The starting design was an 84-residue minibinder that laid two helices against its target, an HTH gntR-type domain-containing protein from Dactylosporangium. All structures and binding outcomes described here were computed, and none was measured.

Target sequence: MLTMAPAKYQDVADELRRRIVTRAFPPGSSLPSEHDIAAAFNCKRDTVRAAIAELVREGLLCTARGRTACVRAPLEKSVVILPAGAEVNARPASRPEADAHGWSPGLPVFEISRPGFPPLVYPAEAYTLTTATD

Starting binder sequence: SEEERRRRRREIREMIKEIIEEAAKNLKRFKKIIRRKVKELLEAEGEEARKISRKIREDIQFVRNYVEQVLNMLLNLLEQLAAQ

The two are predicted to dock like this:
């Protein structure tokens, strides 16, 4: 009779990654709870958290409202058409603007500036910038 | 704490006030810019008029996007205030 050693977080991460890549966990779906994953792998919940954190860092999972990890879905970005003469600066969101918008601290944004106009700020993850076509 | 919640509510109200005041100033500025270009358009013909018309449309779209961002900030701050 074989006594299973607790799974290393790497083993958990590898199996979850495999299920994501093979679409056993489809894009946009929620993973099982940390408790259910820990039971399935015979490991501690801290091990599952470490595995999930690694997959989030790799861009395969994202955390969602309610704290259950979700498989990252490809996002359709909204398009912003740059006016002629506009300047674009990529920067982290300032603390006040992140607070006012409800963005994560330091969220990457595009700042669009025109002479005589206040700047517009768009989250880089949700917007594509393009020029007008004739 | 109750003191921290009270301070946070004050901060949110002040942010809302500042956003509204700044938006009002910016909208007055947009009005002047667009009004000037409309006057130029009324005196222009042919391709010059078409160029001015395109610039006015770009300005209007920029203003629309600006107002949308202001409104989104205000809606978010109102939700935060209600949560305090």
């Amino acid at each position: 009779m074989l006594t299973m050693a607790p799974a290393k977080y790497q083993d958990v991460a590898d199996e979850l990654r495999r299920r994501i890549v093979t679409r056993a966990f489809p894009p946009g779906s929620s993973l099982p709870s940390e408790h259910d994953i820990a039971a399935a792998f015979n490991c501690k919940r801290d091990t599952v958290r470490a595995a999930i954190a690694e997959l989030v860092r790799e861009g395969l999972l994202c955390t969602a409202r309610g704290r259950t990890a979700c498989v990252r879905a490809p996002l359709e970005k909204s398009v912003v058409i740059l006016p002629a003469g506009a300047e674009v600066n990529a920067r982290p969101a300032s603390r006040p603007e992140a607070d006012a918008h409800g963005w994560s601290p330091g969220l990457p944004v595009f700042e669009i500036s025109r002479p005589g106009f206040p700047p517009l700020v768009y989250p880089a993850e949700a917007y594509t910038l393009t020029t007008a076509t004739d | 704490s109750e003191e921290e919640r009270r301070r946070r509510r004050r901060e949110i109200r002040e942010m809302i006030k500042e956003i509204i005041e700044e938006a009002a100033k910016n909208l007055k500025r947009f009005k002047k810019i667009i009004r000037r270009k409309v006057k130029e358009l009324l005196e222009a013909e042919g391709e010059e008029a078409r160029k001015i018309s395109r610039k006015i449309r770009e300005d209007i779209q920029f203003v629309r996007n600006y107002v949308e961002q202001v409104l989104n900030m205000l809606l978010n701050l109102l939700e935060q205030l209600a949560a305090q």

The binder spanned two neighbouring patches. At one, its Phe62, Tyr66, Phe30 and Ile33 gathered around the target loop carrying Arg114, Phe117 and Pro118, and the strand beginning at Leu120. At the other, its Met73, Asn76, Leu77 and Gln80 met the target's helical Asp99, Ala100 and His101. Salt bridges joined binder Arg8 to target Asp99 and binder Asp59 to target Arg114. Each trial was compared with the parent sequence, meaning the best design up to that point.

The first trial changed methionine 73 to threonine, in the second helix, where the methionine lay against the target's Ala100 and His101. Predicted binding was weaker. The variant had no reliable pose, so its contacts could not be read, but a short, polar side chain may have been unable to cover the same surface.

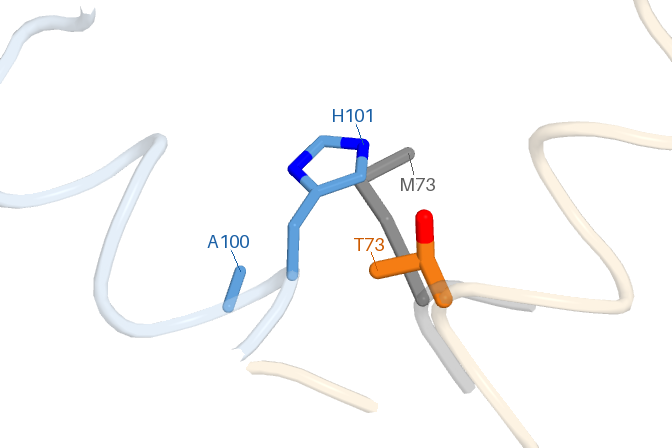
Methionine 73 to threonine beside target Ala100 and His101, with the old side chain in gray, the new one in orange and target residues in blue. In every panel, a dashed line is a polar contact in that particular model; only those that persist from model to model count as bonds in the text.

Next came glutamine 84 to leucine, at the binder's C-terminal end, which had no lasting contact with the target. Computed binding stayed about level, and the mutation was not kept. The leucine found no partner either, and an added contact elsewhere, between binder Met15 and target Ala100, brought no evident benefit.

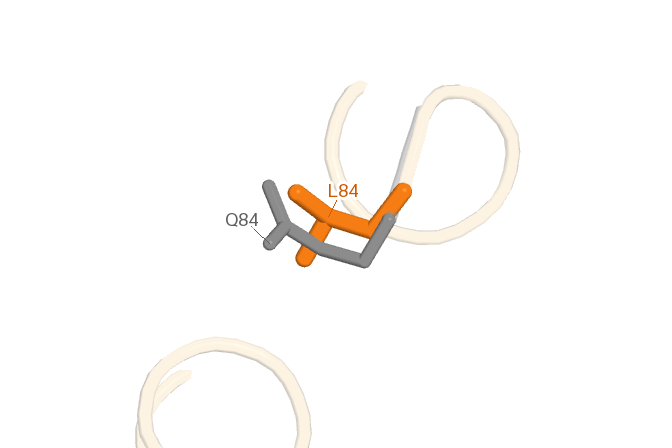
Glutamine 84 to leucine, with no target residue near enough to draw.

The third trial took methionine 73 to phenylalanine, again at the contact with target Ala100 and His101. Computed binding went down sharply, and no dependable pose emerged. Taken with the threonine, this suggested that hydrophobicity alone was not enough: a slender, flexible chain probably fitted where a rigid ring could not.

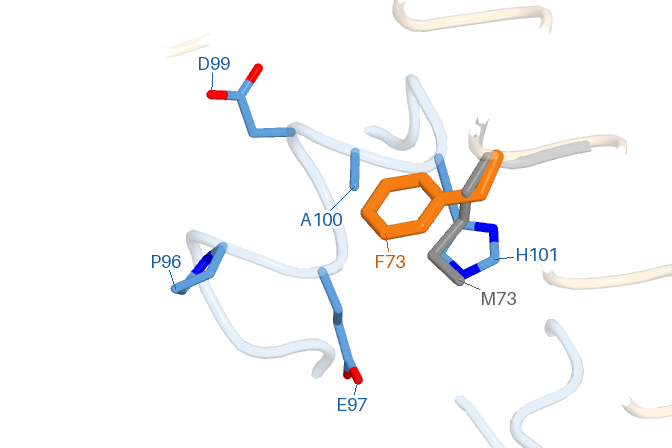
Methionine 73 to phenylalanine, with the variant laid onto the parent's pose near target Pro96, Glu97, Asp99, Ala100 and His101.

One turn along the helix, the fourth trial changed asparagine 76 to glutamine. The asparagine hydrogen-bonded to the target backbone at Asp99 and Ala100 and rested against His101. Predicted binding was much weaker, with the binder's placement left uncertain. Glutamine carries the same amide one methylene farther out, and since backbone partners have little freedom to move, that extra length may have spoiled the geometry.

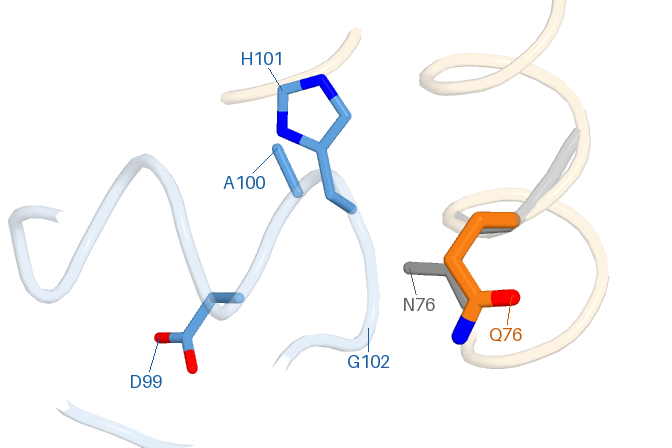
Asparagine 76 to glutamine beside target Asp99, Ala100, His101 and Gly102.

In the fifth trial the mutation was phenylalanine 62 to tyrosine, on the second helix amid the target's Pro83, Arg114, Phe117 and Leu120. Predicted binding was stronger, and this became the parent sequence. Tyrosine kept the packing and added a hydrogen bond to the backbone of target Pro118, while binder Gln69 picked up target Tyr122. The hydroxyl probably helped by satisfying a carbonyl at the edge of the ring's site.

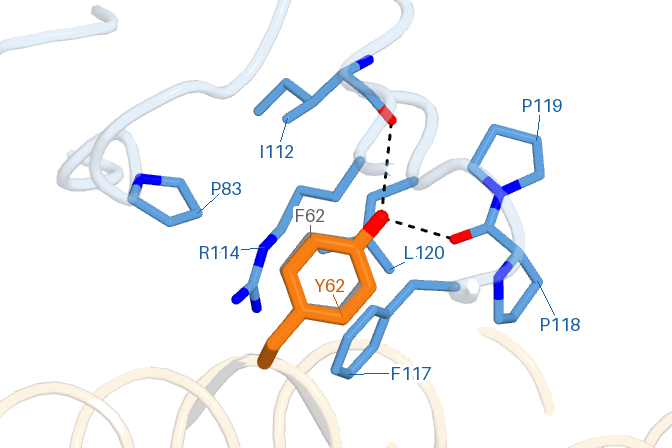
Phenylalanine 62 to tyrosine among target Pro83, Ile112, Arg114, Phe117, Pro118, Pro119 and Leu120.

The sixth trial shortened isoleucine 12 to valine, at a first-helix position with no regular target contact. Computed binding hardly moved, and isoleucine stayed. Valine also remained clear of the target, so the missing carbon apparently mattered little.

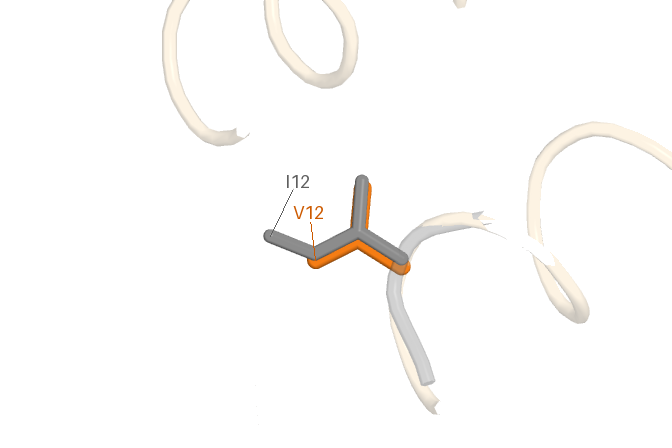
Isoleucine 12 to valine, with no target residue in drawing range.

The seventh trial combined isoleucine 33 to glutamate, aspartate 59 to valine and methionine 73 to isoleucine. Ile33 and Asp59 both touched target Phe117, Asp59 also paired with Arg114, and Met73 covered Ala100 and His101. Computed binding went down. Glu33 lost its contact, Val59 still touched Phe117 but could form no salt bridge, and Ile73 kept the methionine's partners. Binder Lys37 also no longer sat close to the like charge of target Arg114. The lost packing and ion pair were plausible causes, but no single mutation could be blamed.

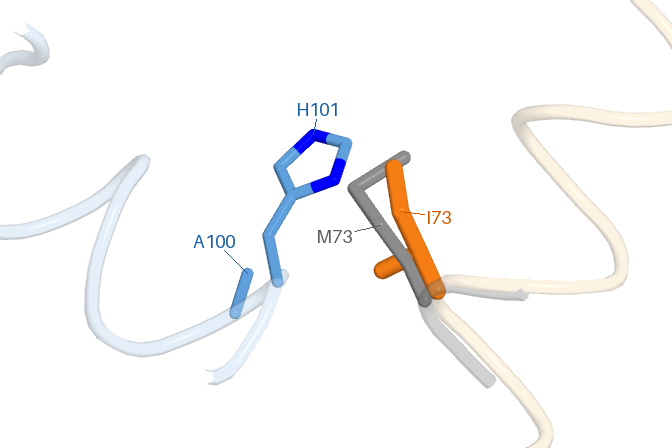
Methionine 73 to isoleucine beside target Ala100 and His101.

The eighth trial changed leucine 77 to lysine, where the leucine leaned on target Ala100. The result was weaker predicted binding. Lysine kept that contact and gained both a salt bridge and a backbone hydrogen bond with target Asp99, although binder Gln80 lost its own bond to that backbone. An exposed ion pair often earns little in water, and here it may not have repaid the loss of leucine's nonpolar fit.

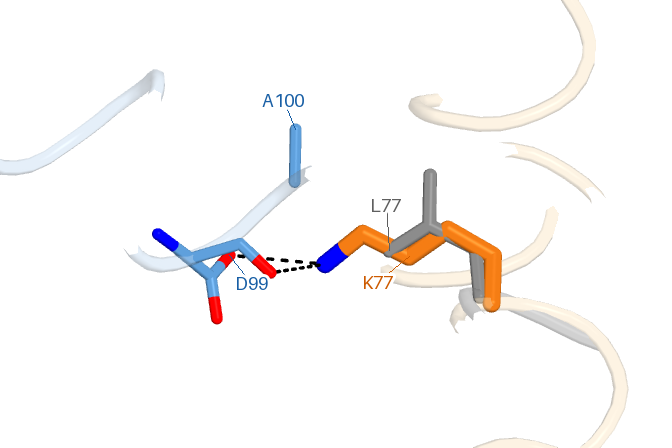
Leucine 77 to lysine beside target Asp99 and Ala100.

The ninth trial brought together tyrosine 62 to tryptophan, glutamate 79 to arginine and glutamine 80 to glutamate. Tyr62 occupied the site between target Pro83, Arg114, Phe117 and Leu120 and bonded to Pro118; Glu79 had no steady partner; Gln80 bonded to the backbone of target Asp99. Computed binding went up, and all three mutations entered the parent sequence. Trp62 retained the tyrosine's contacts, including the hydrogen bond, and reached target Ile112 and Ser113 as well. Arg79 stayed off the target, while Glu80 gave up the backbone bond and placed a negative charge near Asp99. The larger indole was the likeliest source of the gain, though it was not tested alone.

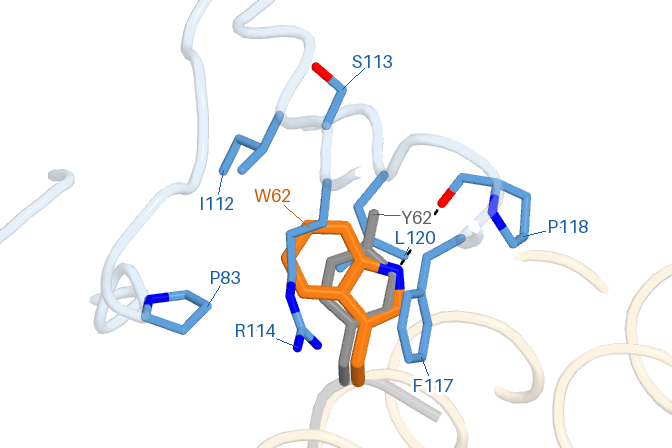
Tyrosine 62 to tryptophan among target Pro83, Ile112, Ser113, Arg114, Phe117, Pro118 and Leu120.

In the tenth trial, glutamate 22 to threonine altered a first-helix residue that did not engage the target. Predicted binding was essentially unchanged, and the glutamate was retained. Threonine made no stable contact either.

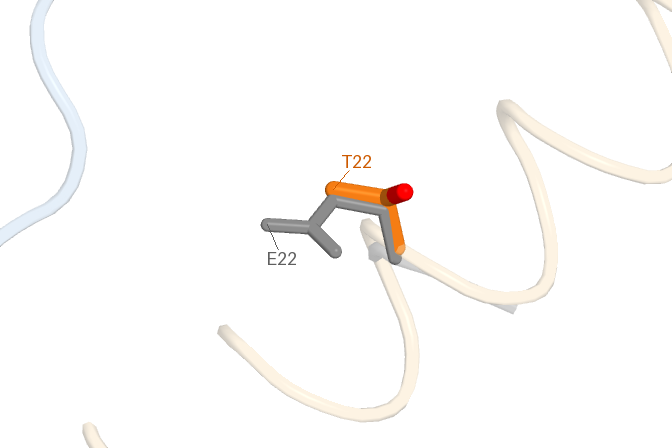
Glutamate 22 to threonine, with no target residue nearby to show.

Farther along that helix, the eleventh trial changed phenylalanine 30 to methionine, where the ring lay against target Phe117 and Pro118. Predicted binding came out stronger, and Met30 was carried forward. It touched the same residues, so the contacts did not explain the gain. A flexible side chain may simply have settled more comfortably against the loop that also accommodated Trp62.

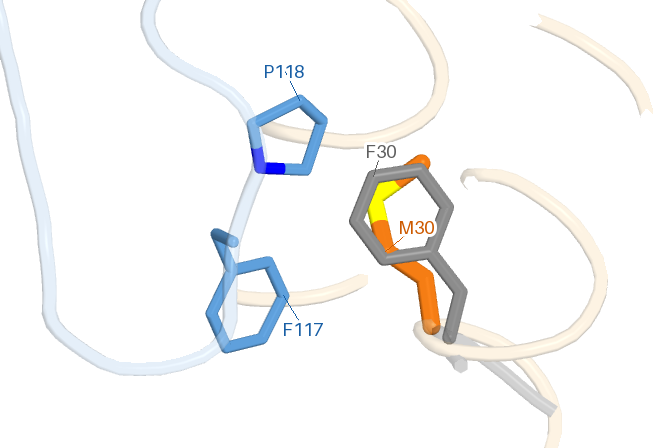
Phenylalanine 30 to methionine beside target Phe117 and Pro118.

The twelfth trial repeated glutamine 84 to leucine on the current parent sequence, whose terminal residue still had no partner. Computed binding again held steady, and glutamine remained. As before, the leucine did not settle on the target.

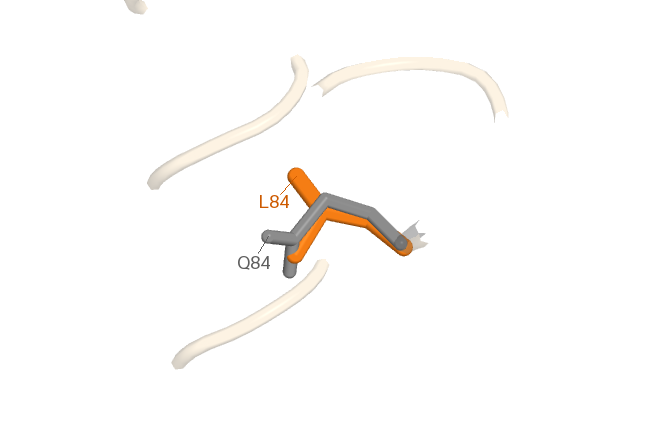
Glutamine 84 to leucine, with no target residue close enough to appear.

The thirteenth trial changed asparagine 26 to isoleucine, at a first-helix contact with target Pro118. Computed binding went down. Isoleucine still touched the proline, but binder Ile33 lost its contact with target Gly116. The branched side chain may have nudged the helix away from the loop, despite offering a more hydrophobic surface.

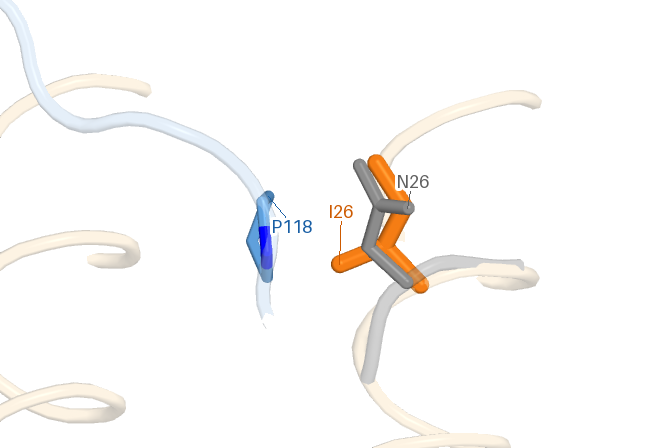
Asparagine 26 to isoleucine beside target Pro118.

With arginine 35 to glutamine, the fourteenth trial removed a first-helix charge that had no consistent target partner. Predicted binding was about the same, so arginine stayed. Glutamine was likewise outside the interface.

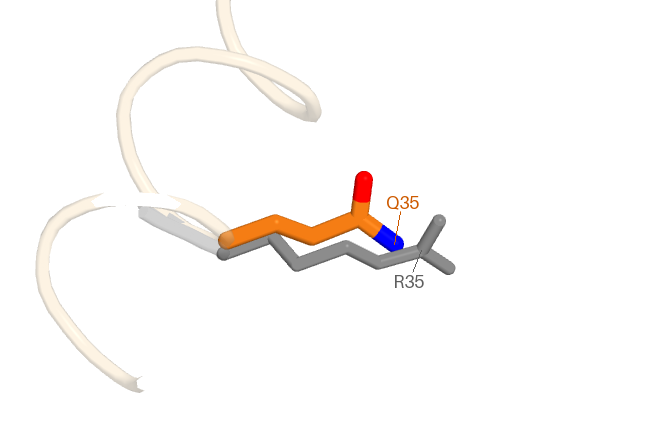
Arginine 35 to glutamine, with no target residue within drawing distance.

The fifteenth trial took serine 53 to alanine, at a second-helix position clear of the target. There was no real change in computed binding, and the mutation was dropped. Alanine generally favors helices, but it added no contact here.

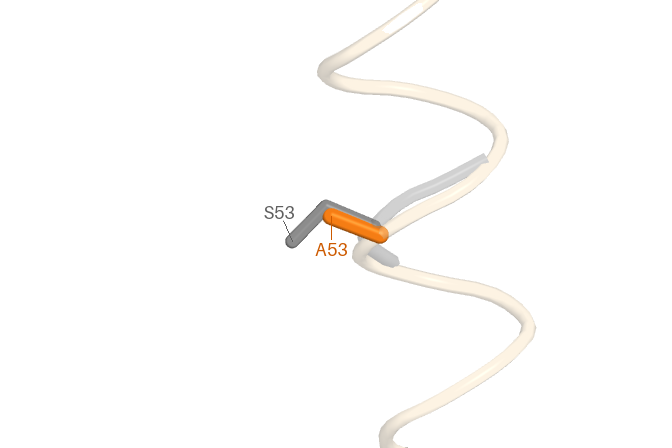
Serine 53 to alanine, with no target residue near enough to show.

In the sixteenth trial, arginine 36 to lysine exchanged one positive side chain for another at a position without steady contact. Predicted binding remained level, and the parent sequence stood. Lysine, too, left the target alone.

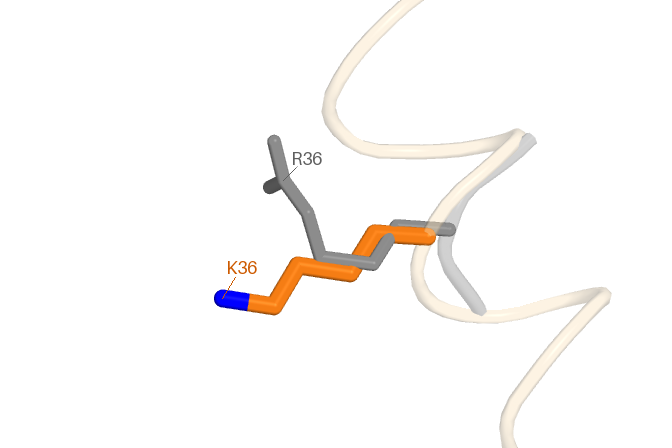
Arginine 36 to lysine, with no target residue close enough to draw.

The seventeenth trial combined arginine 29 to glycine, lysine 37 to aspartate and glutamine 69 to asparagine. Arg29 grazed target Gly116 and Pro118, and Lys37 sat near the like-charged target Arg114. Gln69 lay against target Leu120 and Val121 and hydrogen-bonded to the latter's backbone. Computed binding fell steeply. The binder adopted a different pose, with Gly29 and Asp37 out of contact and Asn69 against target Val80 and Ile81, bonding to the Ile81 backbone. Aspartate might have been expected to attract Arg114, but no such pair formed.

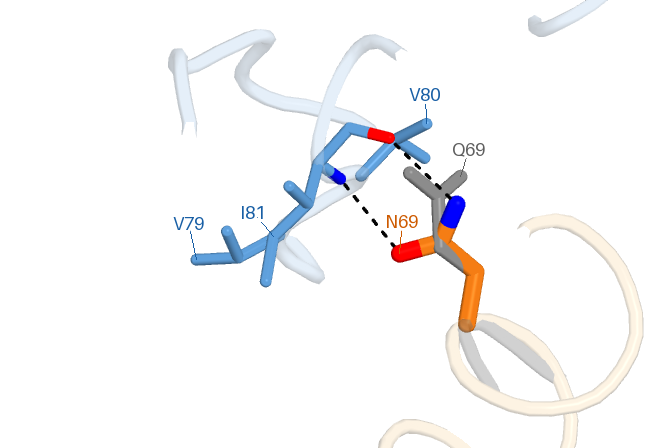
Glutamine 69 to asparagine, with the old binder laid onto the new pose near target Val79, Val80 and Ile81.

The eighteenth trial made arginine 29 to glycine alone, removing the side chain that brushed target Gly116 and Pro118. Predicted binding was little different, and the mutation was not adopted. Glycine made no contact, suggesting that the arginine's light touch was dispensable.

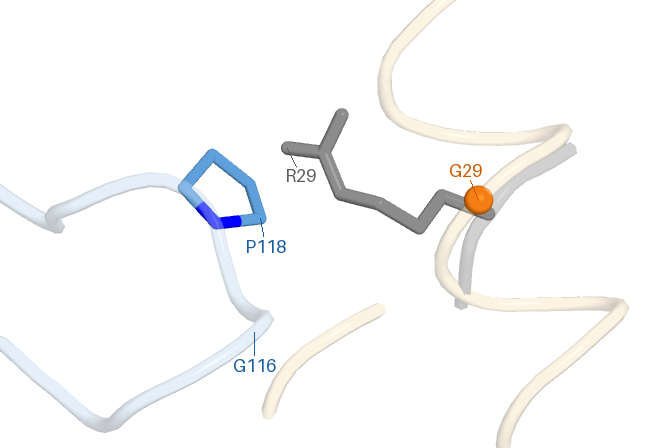
Arginine 29 to glycine near target Gly116 and Pro118.

The nineteenth trial joined arginine 29 to glycine and glutamine 69 to asparagine with glutamate 58 to aspartate. Arg29 and Gln69 had the contacts just described, and Glu58 touched target Pro83. Computed binding was about unchanged, leaving the parent sequence in place. Gly29 again touched nothing, Asp58 still met Pro83, and Asn69 kept the bond to the Val121 backbone while losing the packing. This pointed to Asp37, alone or in combination, as the likely trouble in the seventeenth trial, although it was never isolated.

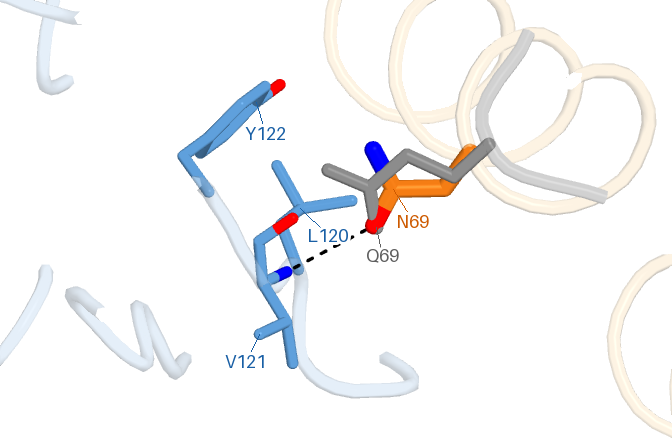
Glutamine 69 to asparagine beside target Leu120, Val121 and Tyr122.

The best design overall was the one from the eleventh trial, carrying Met30, Trp62, Arg79 and Glu80. Its predicted binding was much stronger than that of the starting design, and its interface was modelled with confidence.

Final binder sequence: SEEERRRRRREIREMIKEIIEEAAKNLKRMKKIIRRKVKELLEAEGEEARKISRKIREDIQWVRNYVEQVLNMLLNLLRELAAQ

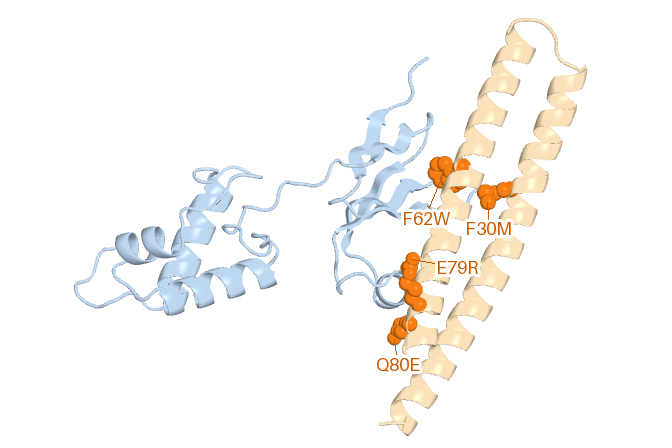
The final complex, with the target in pale blue, the binder in pale orange and side chains that differ from the start as orange spheres.

For this target, the predictions favored a large aromatic residue at binder position 62, able both to pack among target Pro83, Ile112, Arg114, Phe117 and Leu120 and to donate a hydrogen bond to the Pro118 backbone. Around it they favored flexible methionine at 30 and asparagine over isoleucine at 26. The best design also kept Ile33 and Tyr66 against the loop, an amide at 69 bonded to the target's Val121 backbone, and the salt bridges from Arg8 and Asp59. Against target Ala100 and His101, the predictions favored close fit: methionine at 73, the short amide of asparagine at 76 and nonpolar leucine at 77. They argued against threonine or phenylalanine at 73, glutamine at 76, lysine at 77 and, less certainly, aspartate at 37 or losing Ile33 and Asp59 together. Single mutations away from the interface offered no predicted gain.